# Tuning a minibinder against a Legionella phosphoribohydrolase

The target is cytokinin riboside 5'-monophosphate phosphoribohydrolase from Legionella, or possibly one domain of it. The binder is a 64-residue helical miniprotein.

Target sequence: MSETTYICVFLGAKEGKSPVYRSNARLLGLELAKQNCTLVYGGARNGLMGVLADAVLDAGGKAIGVMPTSLASELHHDQLTKLHVVESMQDRKALMSELADAFVFFPGGLGTFEELFEVWSAKKIGIHDKPLGFLNINGYYNHLFHFLRTCSEEHFITENQLQQVSIMDNPAELIKHTKEQIQQGVCEAIT

Starting binder: SDEERRRIIASATTEQLRAFAKRNGYPYLQELIDRLDDSGGSIDALDDEEFDNVRRAIRRLLRQ

Backbone model:
Amino acid sequence: MSETTYICVFLGAKEGKSPVYRSNARLLGLELAKQNCTLVYGGARNGLMGVLADAVLDAGGKAIGVMPTSLASELHHDQLTKLHVVESMQDRKALMSELADAFVFFPGGLGTFEELFEVWSAKKIGIHDKPLGFLNINGYYNHLFHFLRTCSEEHFITENQLQQVSIMDNPAELIKHTKEQIQQGVCEAIT
Amino acid sequence: SDEERRRIIASATTEQLRAFAKRNGYPYLQELIDRLDDSGGSIDALDDEEFDNVRRAIRRLLRQ
Repeated sequence: MSETTYICVFLGAKEGKSPVYRSNARLLGLELAKQNCTLVYGGARNGLMGVLADAVLDAGGKAIGVMPTSLASELHHDQLTKLHVVESMQDRKALMSELADAFVFFPGGLGTFEELFEVWSAKKIGIHDKPLGFLNINGYYNHLFHFLRTCSEEHFITENQLQQVSIMDNPAELIKHTKEQIQQGVCEAIT
Repeated sequence: SDEERRRIIASATTEQLRAFAKRNGYPYLQELIDRLDDSGGSIDALDDEEFDNVRRAIRRLLRQ
């Protein structure tokens, strides 16, 4: 049996306006299970987080949640493969990052943006070399990338830094690509 | 299986695993290694997720 790949998904607590976010969260969960990936996520039972975790579990996959003590008693998903309860939001992010082989950024709000820029910045400065991928459902991230292009044109970030992330709108293809990046990184480390 | 788990755990030393965890900044892995060491290498010291994390660390370590 091949080793499961741990994919950390950062995503919104709310479902968003369009039903496309819910539909693609479900599709992402199905694809994680189909492609032998273990979900690492914030651990909540509601919103897009719940949709994603339920889809993984219903498909026979594994879902690992990480929640701070302050939220866990009311918000945690009670059917998870495992729930890590930590003391702070900082500990939550640190453990999710340690567990993960790669990161996927699903549509979300300010918390999602904080998380994605933290792991992207950490990769930029060499703390880790794990794959980063945006799931650009409904063109959600189009304006962000337009602005990041402006940041590059103004020389606040480099083209190399922009190229550290993948951008796709199909969950199955993004997960396949992410797994390929992990395999490529392992081969390069051997050399 | 229990036999496969024992074989995998035995394939790397505690010292090698601790160095790997320190090098990568992995305090959760460090905790798992400590628990495994305290148990004398018992496969019952770790649940499935915990074992997966040690196994992934061992496989990366042995490929380096």

The site spans strand residues Y6, I64, K82 and H84 of the target, a helix carrying L95, E98 and L99, and loop residues E3 and D101. The binder meets it mainly with helices 3 and 4. All structures and binding outcomes here are computational estimates, and none has been measured. Each variant is compared with the baseline, meaning the best design up to that point.

## 1. R7→E + P27→E + N53→F

If R7→E + P27→E + N53→F is made, the binder is predicted to bind worse. Binder position 7, in helix 1, has no steady contact before or after, and position 27 only grazes target E98 either way. F53, in helix 4, packs against target E98 and L99, where the asparagine hardly reached the surface.

Elsewhere, however, binder Y28 loses its hydrogen bond to target K82, and binder E49 stops packing against I64 and K82. Those losses may outweigh the new packing, though no single substitution can be blamed.

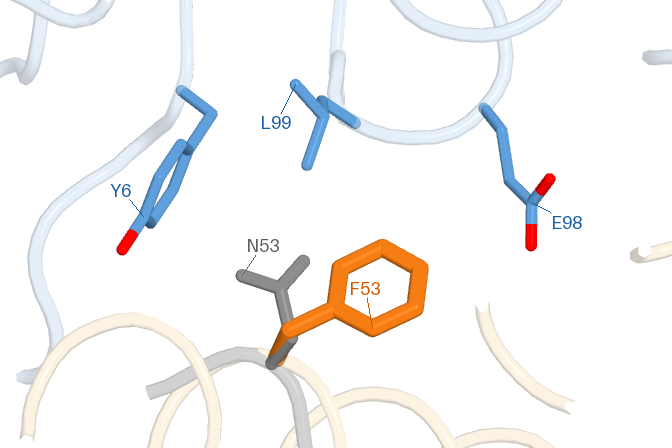
N53→F beside target Y6, E98 and L99, with the old side chain in gray, the new one in orange and target residues in blue. The close-ups each come from a single predicted structure, whose polar contacts are dashed; a bond that most other predictions lack is treated as absent in the text.

## 2. Y28→F + R56→H + R60→L

The Y28→F + R56→H + R60→L variant is a drop, with far worse predicted binding. No reliable pose emerges. In the baseline, binder Y28 in helix 3 hydrogen-bonds to target K82 and packs against H84, L95 and L99, while R56 and R60 in helix 4 both form salt bridges with target D101. Removing the hydroxyl and both positive charges plausibly weakens two parts of the interface at once.

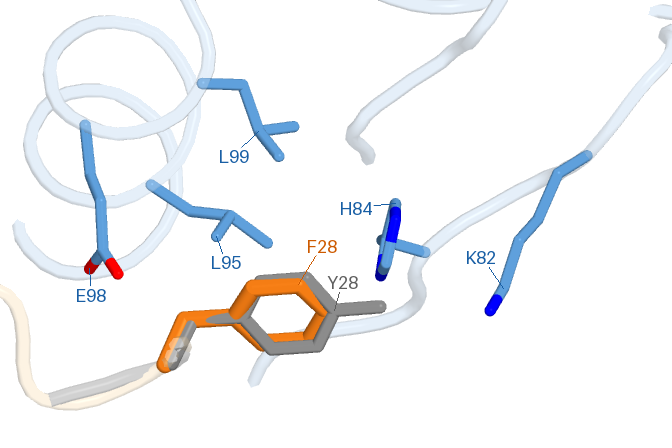
Y28→F laid onto the baseline pose, near target K82, H84, L95, E98 and L99.

## 3. Y28→R + D47→E + R56→K

Y28→R + D47→E + R56→K makes the binder bind far worse in the prediction. Again there is no trustworthy complex. D47, in a binder loop, pairs with target K82, and R56 hydrogen-bonds to the backbone of target L99 besides pairing with D101.

Both replacements keep the charge but alter the geometry. Arginine at 28 also puts a positive charge by target K82 and two leucines. Any of these could be responsible.

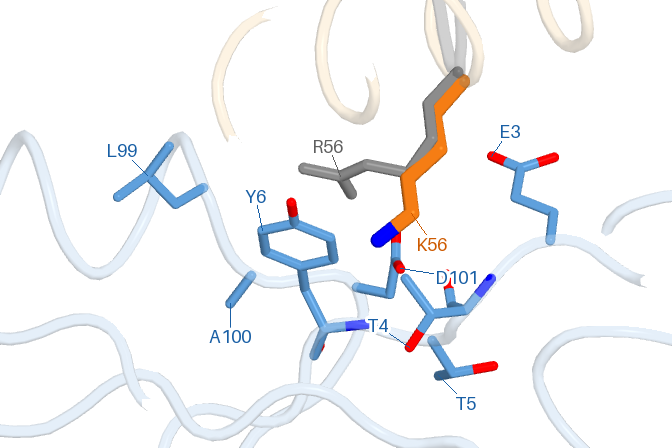
R56→K overlaid on the baseline pose, with target E3, Y6, L99 and D101 among the residues drawn.

## 4. Y28→V

With Y28→V, the binder is expected to bind far less tightly. This substitution alone is enough to leave no dependable pose. Valine is hydrophobic but short and branched, so it probably cannot cover target H84, L95 and L99 as the ring does, and it has no hydroxyl for K82.

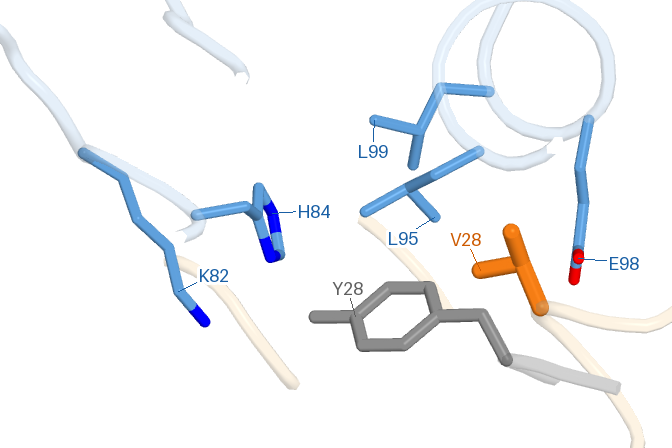
Y28→V placed on the baseline pose, facing target K82, H84, L95, E98 and L99.

## 5. E49→A + R59→E + R60→N

With E49→A + R59→E + R60→N in place, predicted binding falls. Binder E49, in helix 4, packs against target I64 and K82, forms a salt bridge with K82 and hydrogen-bonds to H84. Alanine only brushes K82.

Position 59 trades a salt bridge with target E3 for a like-charge encounter, and N60 loses the link to D101. Binder R55 picks up E3, but Y28 loses its bond to K82. All three substitutions remove contacts, so the cost may be shared.

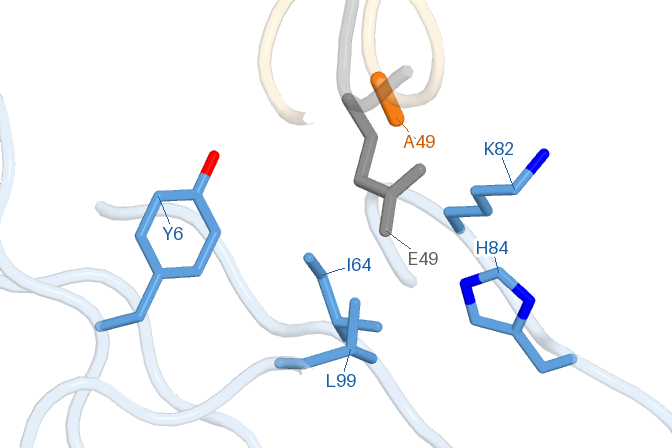
E49→A next to target Y6, I64, K82, H84 and L99.

## 6. Y28→F

The interface after Y28→F is plausibly less stable, according to the prediction. Phenylalanine keeps the packing against target H84, L95 and L99 and the backbone hydrogen bond to E98, but cannot hydrogen-bond to K82.

Set beside valine, this suggests that the ring does much of the anchoring and the hydroxyl adds to it. It also implies that the arginine substitutions contribute to the larger loss in variant 2.

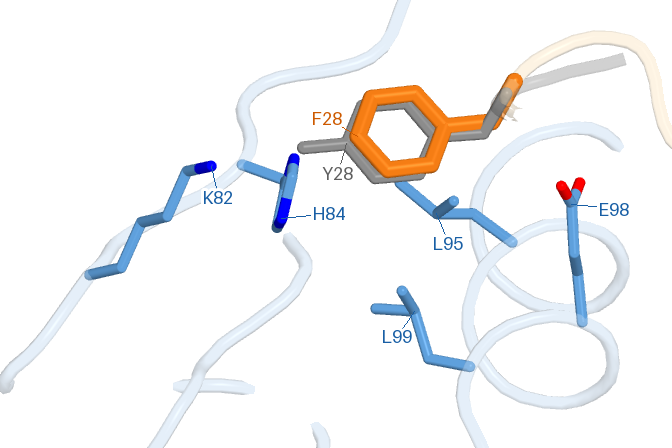
Y28→F among target K82, H84, L95, E98 and L99.

## 7. P27→K

If P27→K is made, the binder is predicted to bind better. Proline, in helix 3, scarcely contacts target E98, whereas lysine reaches a salt bridge with target D91. A long positive side chain seems to suit this acidic stretch of helix.

Binder N53 also gains a hydrogen bond to E98 and E49 adds packing against Y6 and L99, although R56 gives up some packing. K27 goes into the baseline.

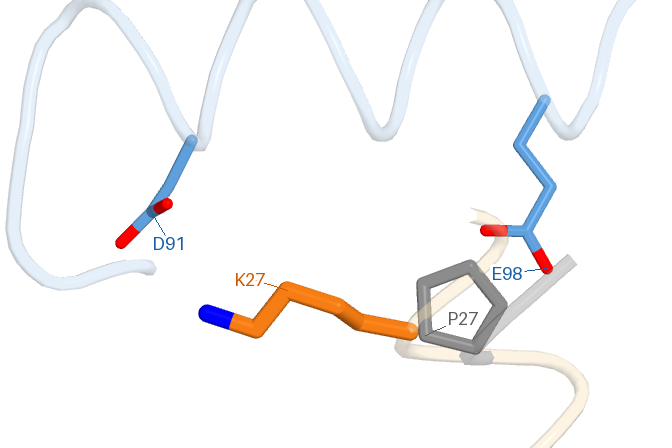
P27→K with target D91 and E98.

## 8. L29→F + D47→Y + R56→M

The L29→F + D47→Y + R56→M variant is a drop, computed to bind far worse. It yields no convincing pose. Binder L29 contacts target E98 through its backbone, so a bulkier side chain has no obvious contact to improve.

Tyrosine at 47 cannot keep the salt bridge with target K82. Methionine at 56 can neither pair with D101 nor hydrogen-bond to the backbone of E98 and L99 as arginine does. Losing these polar links is a likely cause.

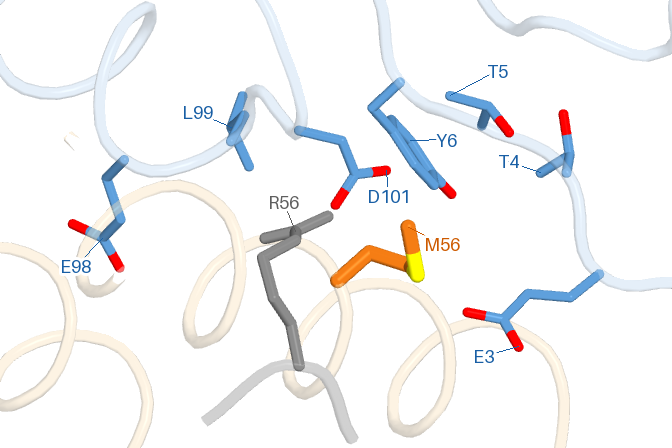
R56→M superimposed on the baseline pose, near target E3, Y6, E98, L99 and D101.

## 9. E49→R

E49→R makes predicted binding far worse. The binder no longer settles into a credible pose. The baseline glutamate lies against target Y6, I64, K82 and L99, with polar bonds to K82 and H84. Arginine is longer and brings a positive charge up to K82, so crowding, repulsion or both could explain the result.

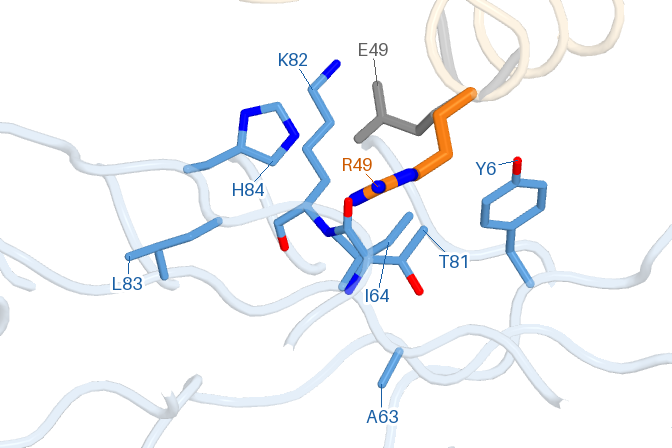
E49→R laid onto the baseline pose, with target Y6, I64, K82 and H84 among its neighbors.

## 10. L29→H + E49→Y + D52→F

With L29→H + E49→Y + D52→F, the binder is expected to bind far less tightly. There is no reliable pose to inspect. Binder D52 normally packs against and hydrogen-bonds to target Y6, a bond phenylalanine cannot make. Two large rings on neighboring turns of helix 4 may also crowd the target's strands, and the effect of H29 cannot be separated from theirs.

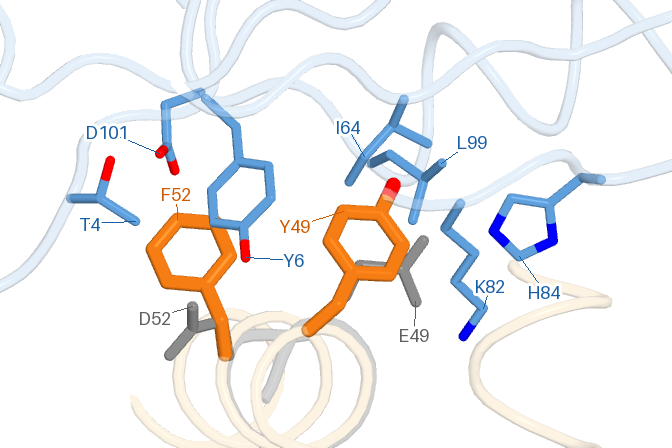
E49→Y and D52→F overlaid on the baseline pose, near target Y6, I64, K82, H84 and L99.

## 11. R6→A

With R6→A in place, predicted binding stays about level. Binder position 6 lies in helix 1 and has no lasting target contact as either residue. Elsewhere, one hydrogen bond to target E98 is gained and another lost. The baseline keeps R6.

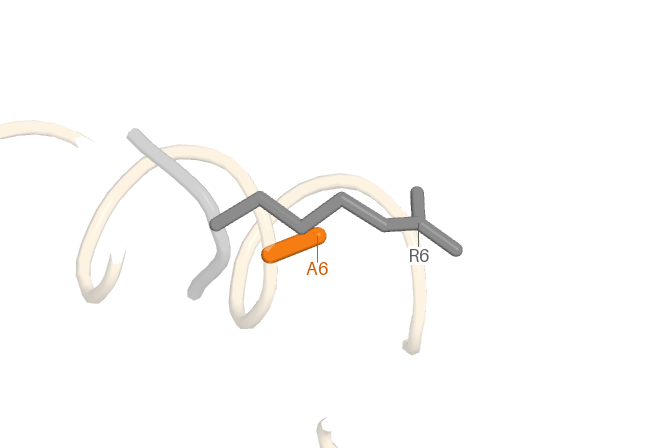
R6→A, with no target residue close enough to draw.

## 12. E49→D

The modelled interface after E49→D is plausibly less stable. Aspartate keeps the charge but is one carbon shorter, and it only skims target Y6, I64 and K82. The salt bridge, the bond to H84 and the packing all go, as does the bond from binder N53 to target E98. Negative charge without sufficient reach is apparently not enough here.

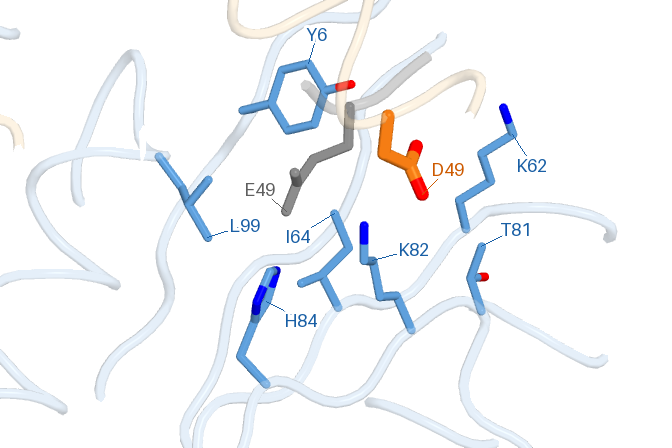
E49→D beside target Y6, I64, K82, H84 and L99.

## 13. R5→K + K27→P + N53→K

If R5→K + K27→P + N53→K is made, the binder is predicted to bind far worse. Binder position 5 stays clear of the target. Restoring proline at 27 undoes the earlier gain and removes the salt bridge with target D91.

K53 looks well placed, packing against target E98, pairing with its charge and hydrogen-bonding to its backbone. The reversion probably accounts for part of the loss, but the contacts do not readily explain its size.

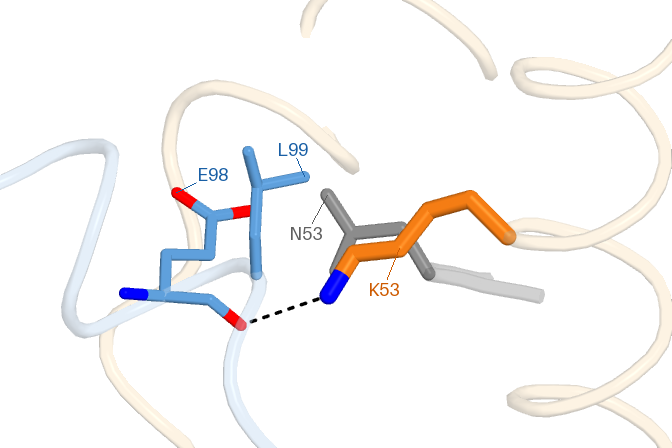
N53→K against target E98 and L99.

## 14. N53→F

The N53→F variant is a drop, with far worse binding expected. As in variant 1, the ring packs against target E98 and L99, but here it costs the asparagine's hydrogen bond to E98. Binder E49 also loses its salt bridge with K82 and its bond to H84. A purely nonpolar ring seems a poor partner for the target carboxylate, and it may disturb the neighboring contacts.

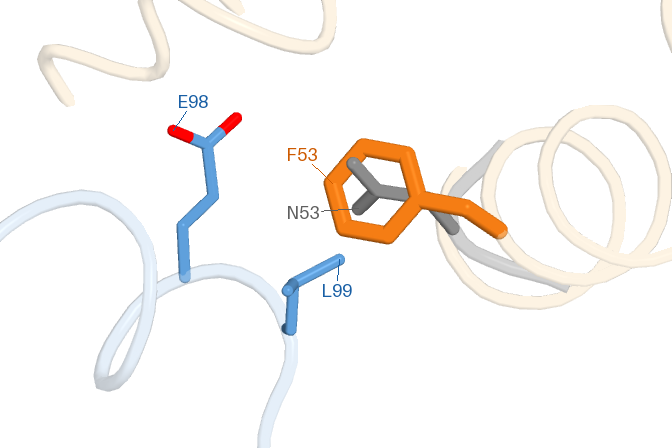
N53→F against target E98 and L99.

## 15. N53→H

N53→H makes the binder bind better in the prediction. Histidine packs against target E98 and L99 as phenylalanine does, yet keeps a hydrogen bond to E98. That combination in a compact ring probably explains the difference.

Binder Y26 gains a hydrogen bond to target K130, and K27 a backbone bond to E98, while E49 loses its bond to H84 and some packing. H53 joins K27 in the baseline.

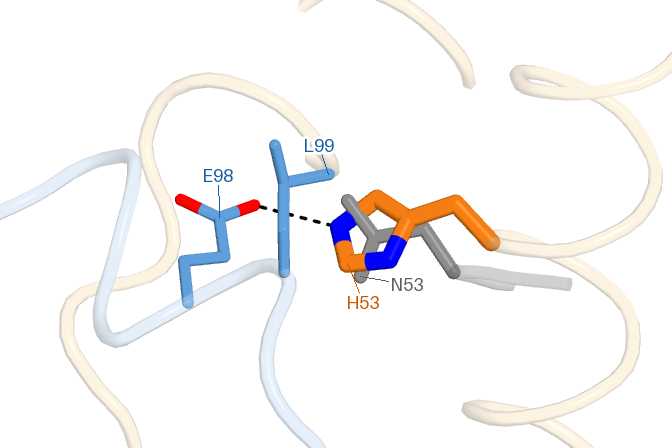
N53→H against target E98 and L99.

## 16. E4→L + E49→L + R59→V

With E4→L + E49→L + R59→V, the binder is expected to bind more tightly. L49 gives up the salt bridge with target K82 but keeps packing against I64 and K82, which alanine and aspartate do not. Binder D47 and E50 still pair with that lysine, so fit may matter more than charge at 49.

L4 only brushes target M1, V59 loses the salt bridge with E3, and binder Y26 loses its bond to K130. None of the three substitutions is tested alone, so they share the credit, and all are carried forward.

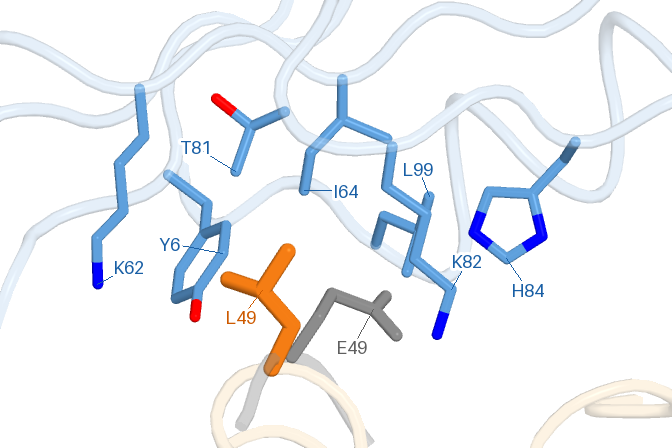
E49→L beside target Y6, I64, K82, H84 and L99.

## What the predictions favor

The best design overall is variant 16, carrying E4→L + P27→K + E49→L + N53→H + R59→V. It has a confidently modelled interface and is predicted to bind far better than the start.

Final binder: SDELRRRIIASATTEQLRAFAKRNGYKYLQELIDRLDDSGGSIDALDDLEFDHVRRAIVRLLRQ

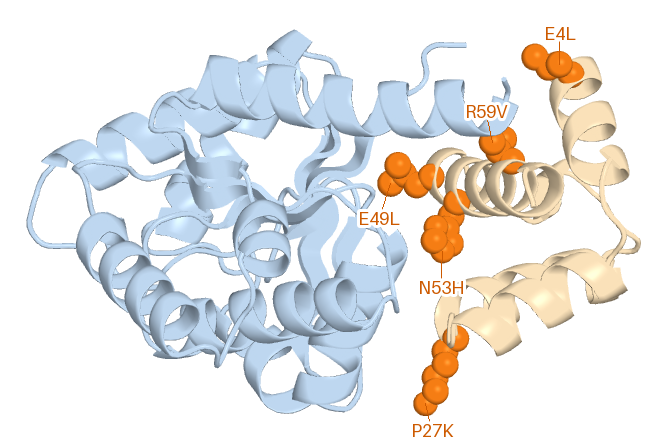
The final complex, with the target in pale blue, the binder in pale orange and side chains that differ from the start as orange spheres.

The predictions favor tyrosine at binder position 28, with its ring on target H84, L95 and L99 and its hydroxyl at K82. Target E98 takes hydrogen bonds from the binder backbone at 27 to 29 and from position 53, where histidine does best. Lysine is preferred over proline at 27, although its salt bridge with D91 is absent from the final model.

Position 49 appears to need a medium-length side chain, such as leucine or glutamate, that packs against target I64 and K82. Around this core, binder D47 and E50 pair with K82, D52 bonds to Y6, R55 pairs with E3, and R56 holds D101 and the L99 backbone. These are sensible to keep, though none is tested alone.

The predictions argue against losing the ring or hydroxyl at 28, against a short side chain or arginine at 49, and against phenylalanine at 53.